# Side-Chain Choices in a Minibinder for a DUF1876 Protein

The target, a DUF1876 domain-containing protein from Actinomycetes: MSSHEKKWSVDIVIDEHDSEEGGSRTRAEARLRTQDTTSLVGVGMARRNPHDTEIPEIGDELATARALADLAHQLIETTVADLEAATRKTVHLDA

The starting 89-residue minibinder: GPLIIEGNKEEILERVKDNPEVYRAAEEAIRRIEEWVRENAPSDYKIEELVLVVQSARGRRKVSVSALIASDEASISESVQVNVYIPLN

A model of the two together, with the target as the first chain:
């Protein structure tokens, strides 16, 4: 028997945009790279209302969480596509 | 790599107007978001930003639109996403 390790990476890129008179918007991108040329990007957004809270990290955290959730759903979709190609049948998987 | 465009409805559609398949998919996705907000969100919530993502995987092109939805009184925004799939040739 042998063990075999693969390494995937996810880079999180955060773009913050402050409005002149309002709160802030955050867009996060979760960029998956695998060794096999798979490249998927999940995207999430969040906005923090400036007059209710002064914790800027909440926007980053929520946008990032949404981007990661989006990426996870895309991986499920990729798995379904791979199973259908391999079996020549329609496949359903729930997240 | 994937196409990622942030903006309002008019800005997003203008940026993809030269690609009719993407334009039509984005327009449909935005329409579904607008319907969802009208039917499901509190009446003071509105769409504050959209992000279009176009990426290809496993023989399909996916046009994804995510909306940031909030009211002036909300501390934190909500998000909703609609996906439209276009078969590759």
């Amino acid at each position: 028997m042998s063990s075999h390790e693969k390494k995937w990476s996810v880079d999180i890129v955060i773009d913050e945009h402050d409005s002149e008179e309002g709160g802030s918007r955050t867009r996060a991108e979760a960029r998956l790279r695998t060794q096999d040329t798979t490249s998927l990007v999940g995207v999430g957004m969040a906005r923090r209302n400036p007059h209710d809270t002064e914790i800027p990290e909440i926007g980053d955290e929520l946008a990032t969480a949404r981007a990661l959730a989006d990426l996870a759903h895309q991986l499920i979709e990729t798995t379904v596509a791979d199973l259908e190609a391999a079996t020549r049948k329609t496949v359903h998987l729930d997240a | 790599g994937p196409l990622i465009i942030e903006g309002n409805k008019e800005e997003i559609l203008e940026r993809v107007k030269d690609n009719p398949e993407v334009y039509r998919a984005a327009e449909e996705a935005i329409r579904r978001i607008e319907e969802w907000v009208r039917e499901n969100a509190p009446s003071d919530y509105k769409i504050e930003e959209l992000v279009l993502v176009v990426q290809s995987a496993r023989g399909r092109r996916k046009v994804s639109v995510s909306a940031l939805i909030a009211s002036d009184e909300a501390s934190i925004s909500e998000s909703v996403q609609v996906n439209v799939y276009i078969p590759l040739n």

The site spanned two kinds of target surface. Its strands presented hydrophobic L40, V41, V43 and M45 alongside basic R25, R27 and R47, while its helices presented Q74 and the acidic D70, E77 and D82. All structures and binding outcomes here were computed, and none was measured.

In each round, a script mutated the current lead, initially the starting binder, and the variant was compared with that lead.

## The binder's strands and connecting loops

Round 1 combined E6→P, E49→R, E73→R and I76→Y, and was inferior by the score. On strand 1, proline still touched target R27 but could not form the glutamate's salt bridge. On strand 2, the new arginine kept its packing on target R25 and M45 while bringing a like charge near R25. Both loop positions remained marginal contacts. Poorer charge matching was a plausible cause.

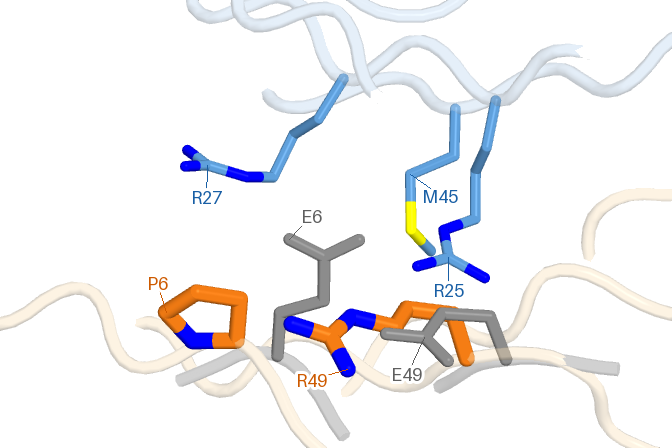
Binder E49→R and E6→P near target R25, R27 and M45, with old side chains gray, new ones orange and target residues blue. The close-ups each come from a single predicted structure, whose polar contacts are dashed; the text counts only contacts that most of the models share.

The calculation strongly disfavored round 2, comprising V51→T, Q55→L, S64→A and A67→G. No reliable pose emerged. In the lead, V51 had rested against target R27 and M45, and Q55 had hydrogen-bonded to target Q74 and the V41 backbone, which a leucine side chain cannot do. The two strand 3 positions had contributed little contact.

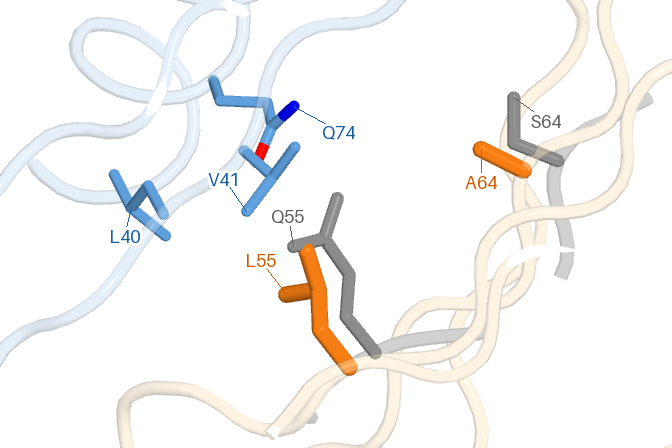
Binder Q55→L and S64→A with target L40, V41 and Q74.

Round 3, with A57→Q, R58→I, L68→M and E78→P, was far inferior by the score. Its placement was too uncertain to interpret. The mutations removed the loop arginine that had paired with target D82 and altered a strand 3 leucine lying across target R25, M45, A46 and R47. Binder A57 and E78 had only grazed the target.

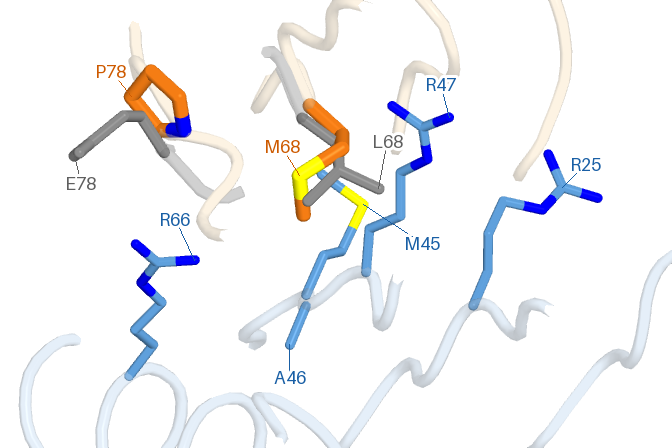
Binder L68→M and E78→P with target R25, M45, A46, R47 and R66.

Round 4 tested Q55→D alone, which the calculation disfavored. The hydrogen bonds to target Q74 and the V41 backbone disappeared, leaving this strand 2 position without a steady contact. Aspartate is shorter than glutamine and lacks its amide donor, so reach and hydrogen bonding probably both mattered.

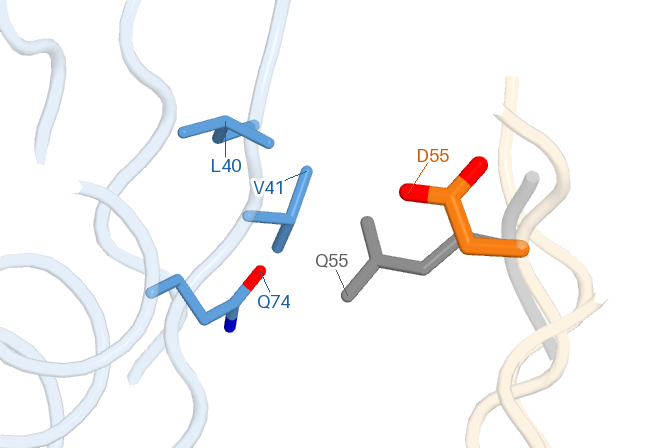
Binder Q55→D with target L40, V41 and Q74.

Together, E48→L, V51→T, V65→I and S77→L made round 5 much inferior by the score. The model could not place this binder confidently. Leucines could reproduce neither the salt bridge from E48 to target R47 nor the side-chain hydrogen bond from loop residue S77 to that arginine's backbone. Threonine made position 51 more polar, while binder V65 had lacked a steady contact. No single cause could be separated.

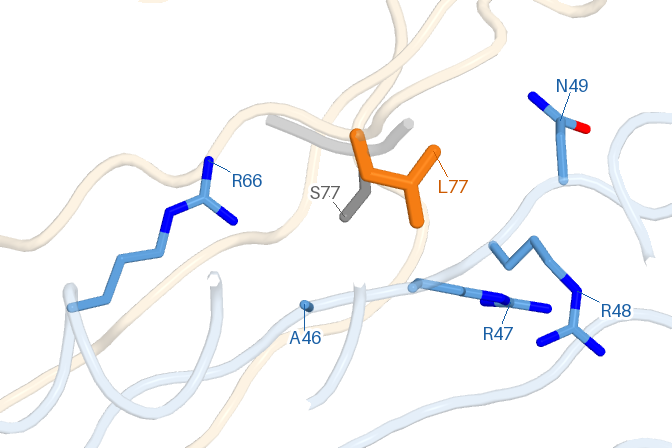
Binder S77→L with target A46, R47, R48, N49 and R66.

In round 6, V51→F, Q55→I, R58→E and A74→K were heavily disfavored by the calculation. Again the binding geometry was unresolved. Phenylalanine added bulk where valine had met target M45, isoleucine removed the amide at 55, and glutamate reversed the charge that had complemented target D82. Binder A74 had bonded only through its backbone, so lysine's role was unclear.

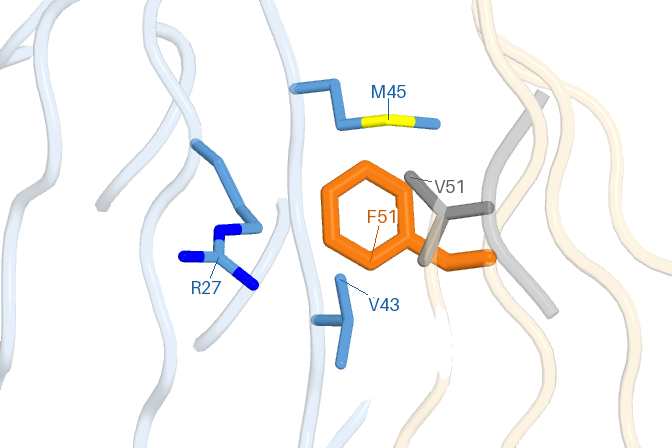
Binder V51→F with target R27, V43 and M45.

Round 7 introduced A74→V and was about level by the score. This loop residue kept its backbone hydrogen bond to target N49 and added one to target R47. Main-chain bonding may explain why either side chain served. The starting design remained the current lead.

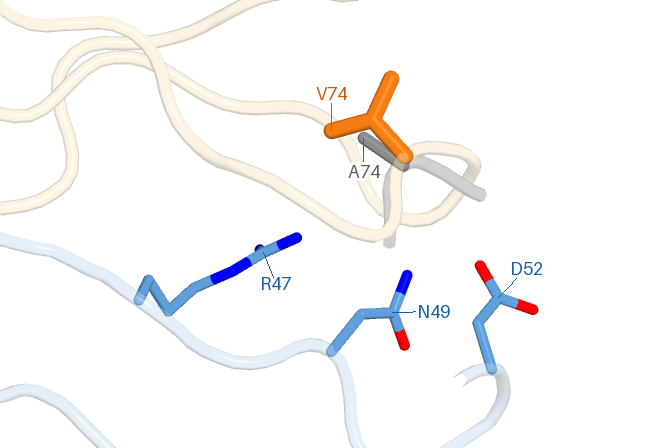
Binder A74→V with target R47, N49 and D52.

## The target's acidic helix and basic strands

Round 8 paired K62→F with N83→R and was superior by the score. On strand 3, phenylalanine exchanged a salt bridge to target E77 for packing on target L40 and Q74. On strand 4, arginine replaced an unengaged asparagine and bridged to target D70 and E77. Binder R60 also paired with target D82. The two mutations may have divided the work, one covering surface and the other matching charge, but neither was tested alone. Both entered the current lead.

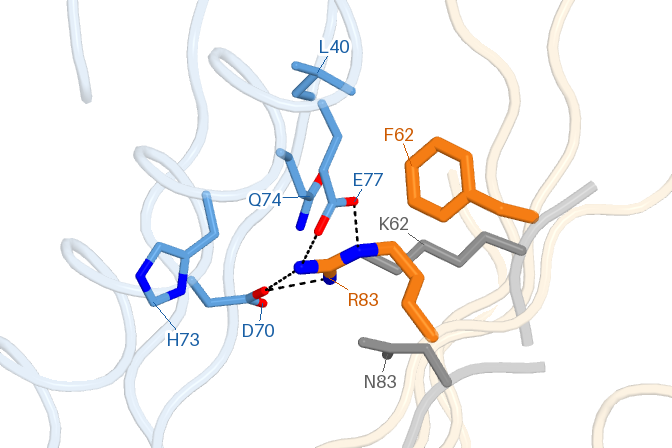
Binder N83→R and K62→F with target L40, D70, H73, Q74 and E77.

The calculation disfavored E6→K in round 9. Glutamate had formed salt bridges with target R25 and R27 despite lying near acidic D15. Lysine paired with target D15 instead, but placed a positive charge beside R27. Complementing the arginines appeared to matter more.

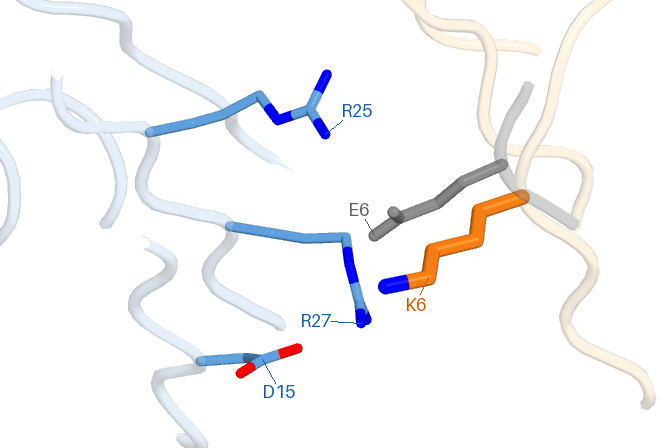
Binder E6→K with target D15, R25 and R27.

Round 10 tried E6→D, with essentially no change by the score. The shorter acid kept the salt bridge to target R27, though not to R25. Together with the lysine result, this suggested that charge mattered more than length here. The current lead retained glutamate.

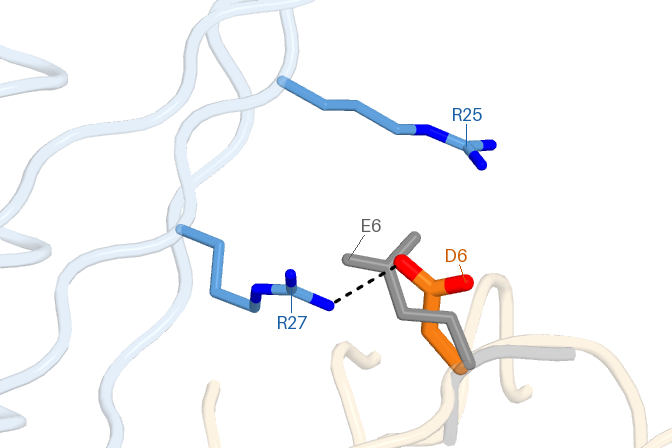
Binder E6→D with target R25 and R27.

With Q55→E and R60→V, round 11 was far inferior by the score. Glutamate preserved the modelled hydrogen bonds to target Q74 and the V41 backbone. On strand 3, however, valine scarcely reached target A81 and D82, losing arginine's packing, hydrogen bond and salt bridge. That was the more visible loss, although the new charge at 55 might also have been costly.

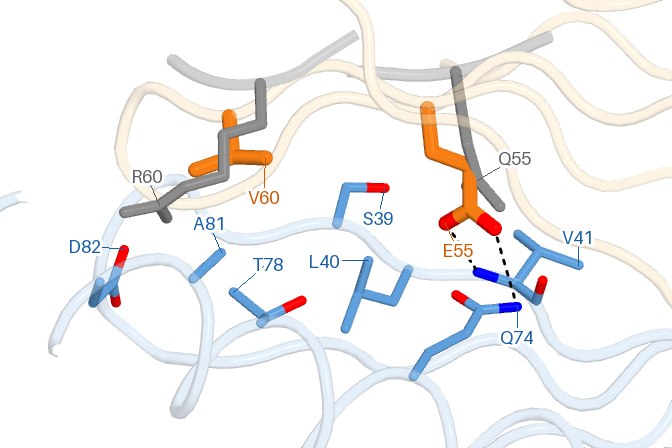
Binder Q55→E and R60→V with target L40, V41, Q74, A81 and D82.

Round 12 brought E48→D, S56→K, S66→K and D72→P, a set the calculation favored. Aspartate kept the salt bridge to target R47 and added one to R25. Lysine at 66 turned a marginal strand 3 position into a partner for target D70. Proline preserved the loop's backbone bond to target N49, while position 56 still only brushed target S39. Better charge pairing probably helped, and all four mutations were carried forward.

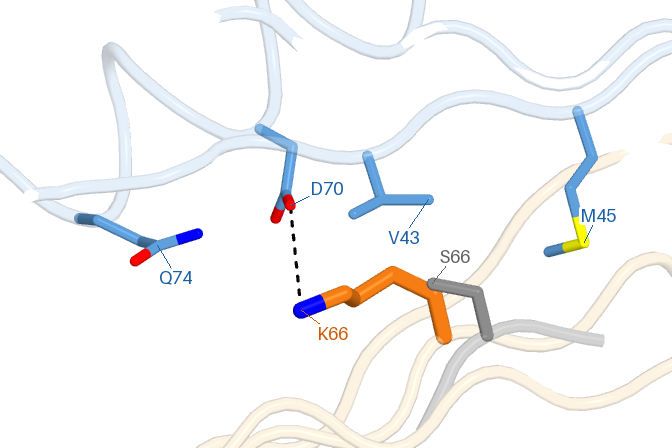
Binder S66→K with target V43, M45, D70 and Q74.

Round 13, combining E49→R, R60→F, K66→M and E73→R, was inferior by the score. The pose shifted, and the mutated positions lost their salt bridges to target R25, D82 and D70, respectively, along with the backbone bond to target H51. Phenylalanine still packed on target A81, and methionine found target V43 and G44. Hydrophobic contact apparently did not repay the lost polar interactions.

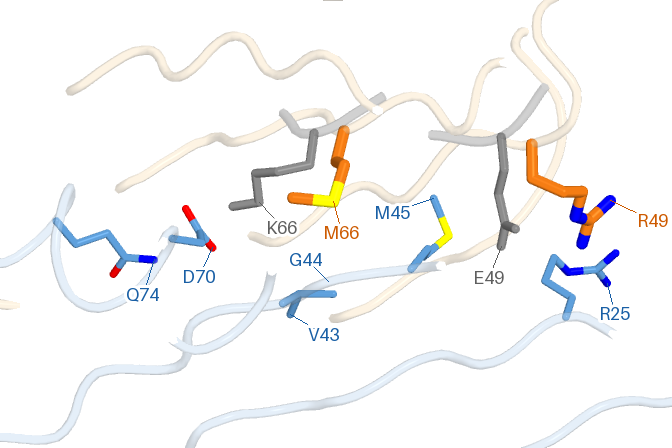
Binder K66→M and E49→R with target R25, V43, G44, M45, D70 and Q74.

## The center and margins of the interface

The reversion K56→S in round 14 was favored by the calculation and joined the current lead. Neither side chain on this strand 2 position made much contact, so local interactions did not explain the gain. Elsewhere, binder F62 left target L40 and gained packing on E77 and A81, while binder R83 lost its salt bridge to target D70. The result suggested that lysine at 56 had been a liability within round 12's set.

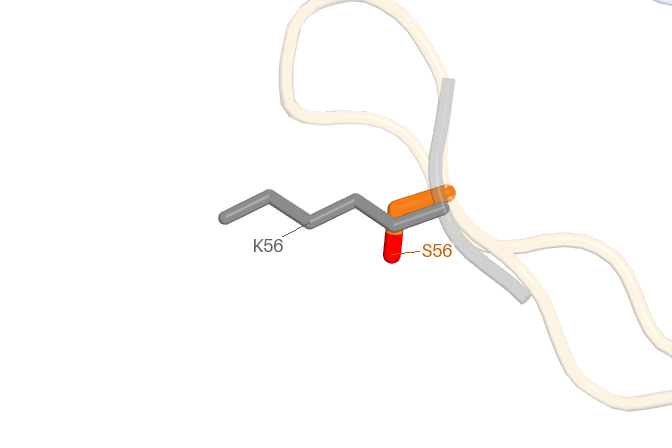
Binder K56→S, with no target residue close enough to be drawn.

Round 15 coupled R60→V with Q81→S and proved far inferior by the score. On strand 4, glutamine had hydrogen-bonded to the backbone of target V43 and M45 and packed on target R66. Those contacts vanished, as did binder R60's salt bridge to target D82. In the shifted pose, valine met target L83 and serine's backbone met target H92, suggesting that the original anchors had been lost.

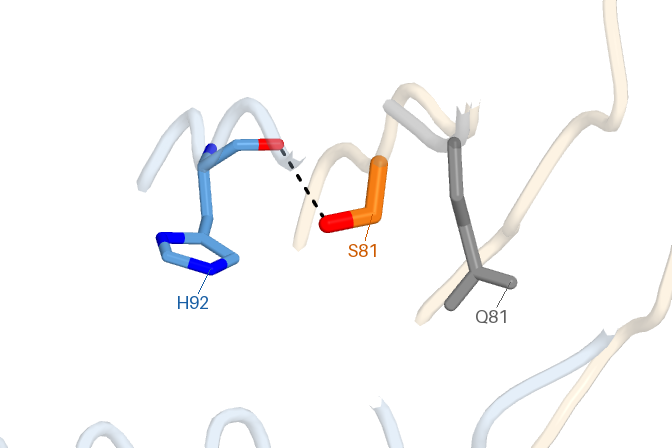
Binder Q81→S near target H92, with the old binder laid onto the new pose.

The calculation sharply disfavored D48→Q, E49→I, F62→T and S64→Q in round 16. The neutral replacements at 48 and 49 still touched target R47 and R25, but gave up the salt bridges. Threonine lost phenylalanine's broad contact with target Q74, E77, T78 and A81, and glutamine at 64 added little. Both charge pairing and packing may have contributed to the decline.

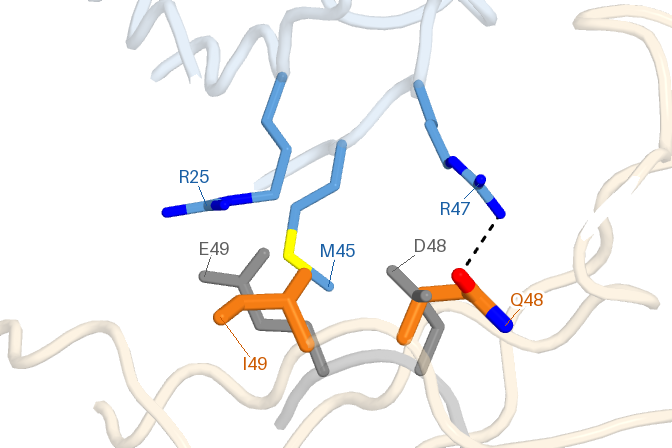
Binder E49→I and D48→Q with target R25, M45 and R47.

Round 17 isolated Q81→F, which was greatly inferior by the score. The ring packed on target H73, but the bonds to the V43 and M45 backbone and the contact with target R66 were gone. Since serine had also fared poorly here, albeit alongside another mutation, the position seemed to need both reach and polarity.

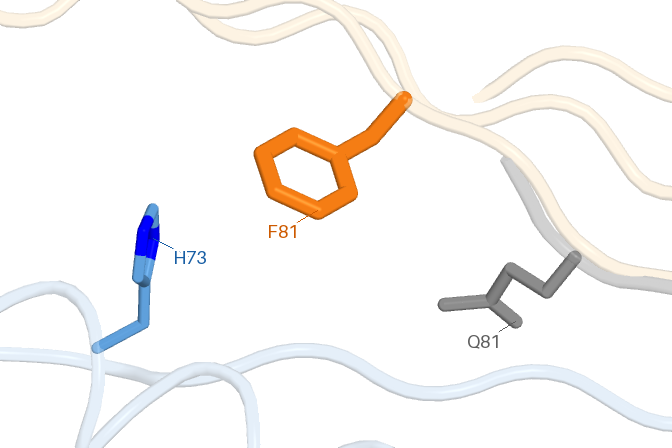
Binder Q81→F near target H73, with the old binder laid onto the new pose.

## The assembled interface

The best design came from round 14: GPLIIEGNKEEILERVKDNPEVYRAAEEAIRRIEEWVRENAPSDYKIDELVLVVQSARGRRFVSVKALIASPEASISESVQVRVYIPLN

It carried E48→D, K62→F, S66→K, D72→P and N83→R. It was far superior to the start by the score, and its interface was predicted with confidence.

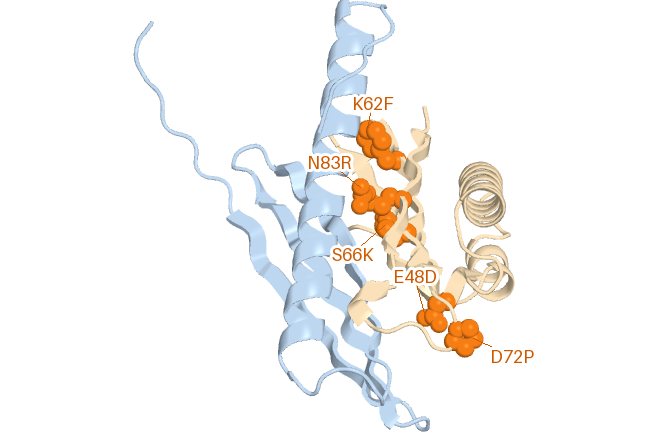
The final complex, with the target pale blue, the binder pale orange and side chains that differ from the start as orange spheres.

The predictions favored acidic binder residues at 6, 48 and 49, facing target R25, R27 and R47, and basic residues at 58, 60 and 66, facing target D82 and D70. They also favored F62 and R83 as a pair along the target helix, where R83 finally contacted D70 and H73. Much of this evidence came from grouped mutations.

Single mutations gave firmer support to the binder's glutamines at 55 and 81, whose amides reached the target's strand backbone. Around them, binder V51 and L68 covered target M45, and the loop at binder 71–74 bonded through its main chain, tolerating alanine or valine at 74.

The predictions argued against positive charge at binder 6, lysine in place of serine at 56, a short acid at 55 or an aromatic ring at 81, and, less directly, against trading the salt bridges to target R25, R47, D70 and D82 for hydrophobic contact.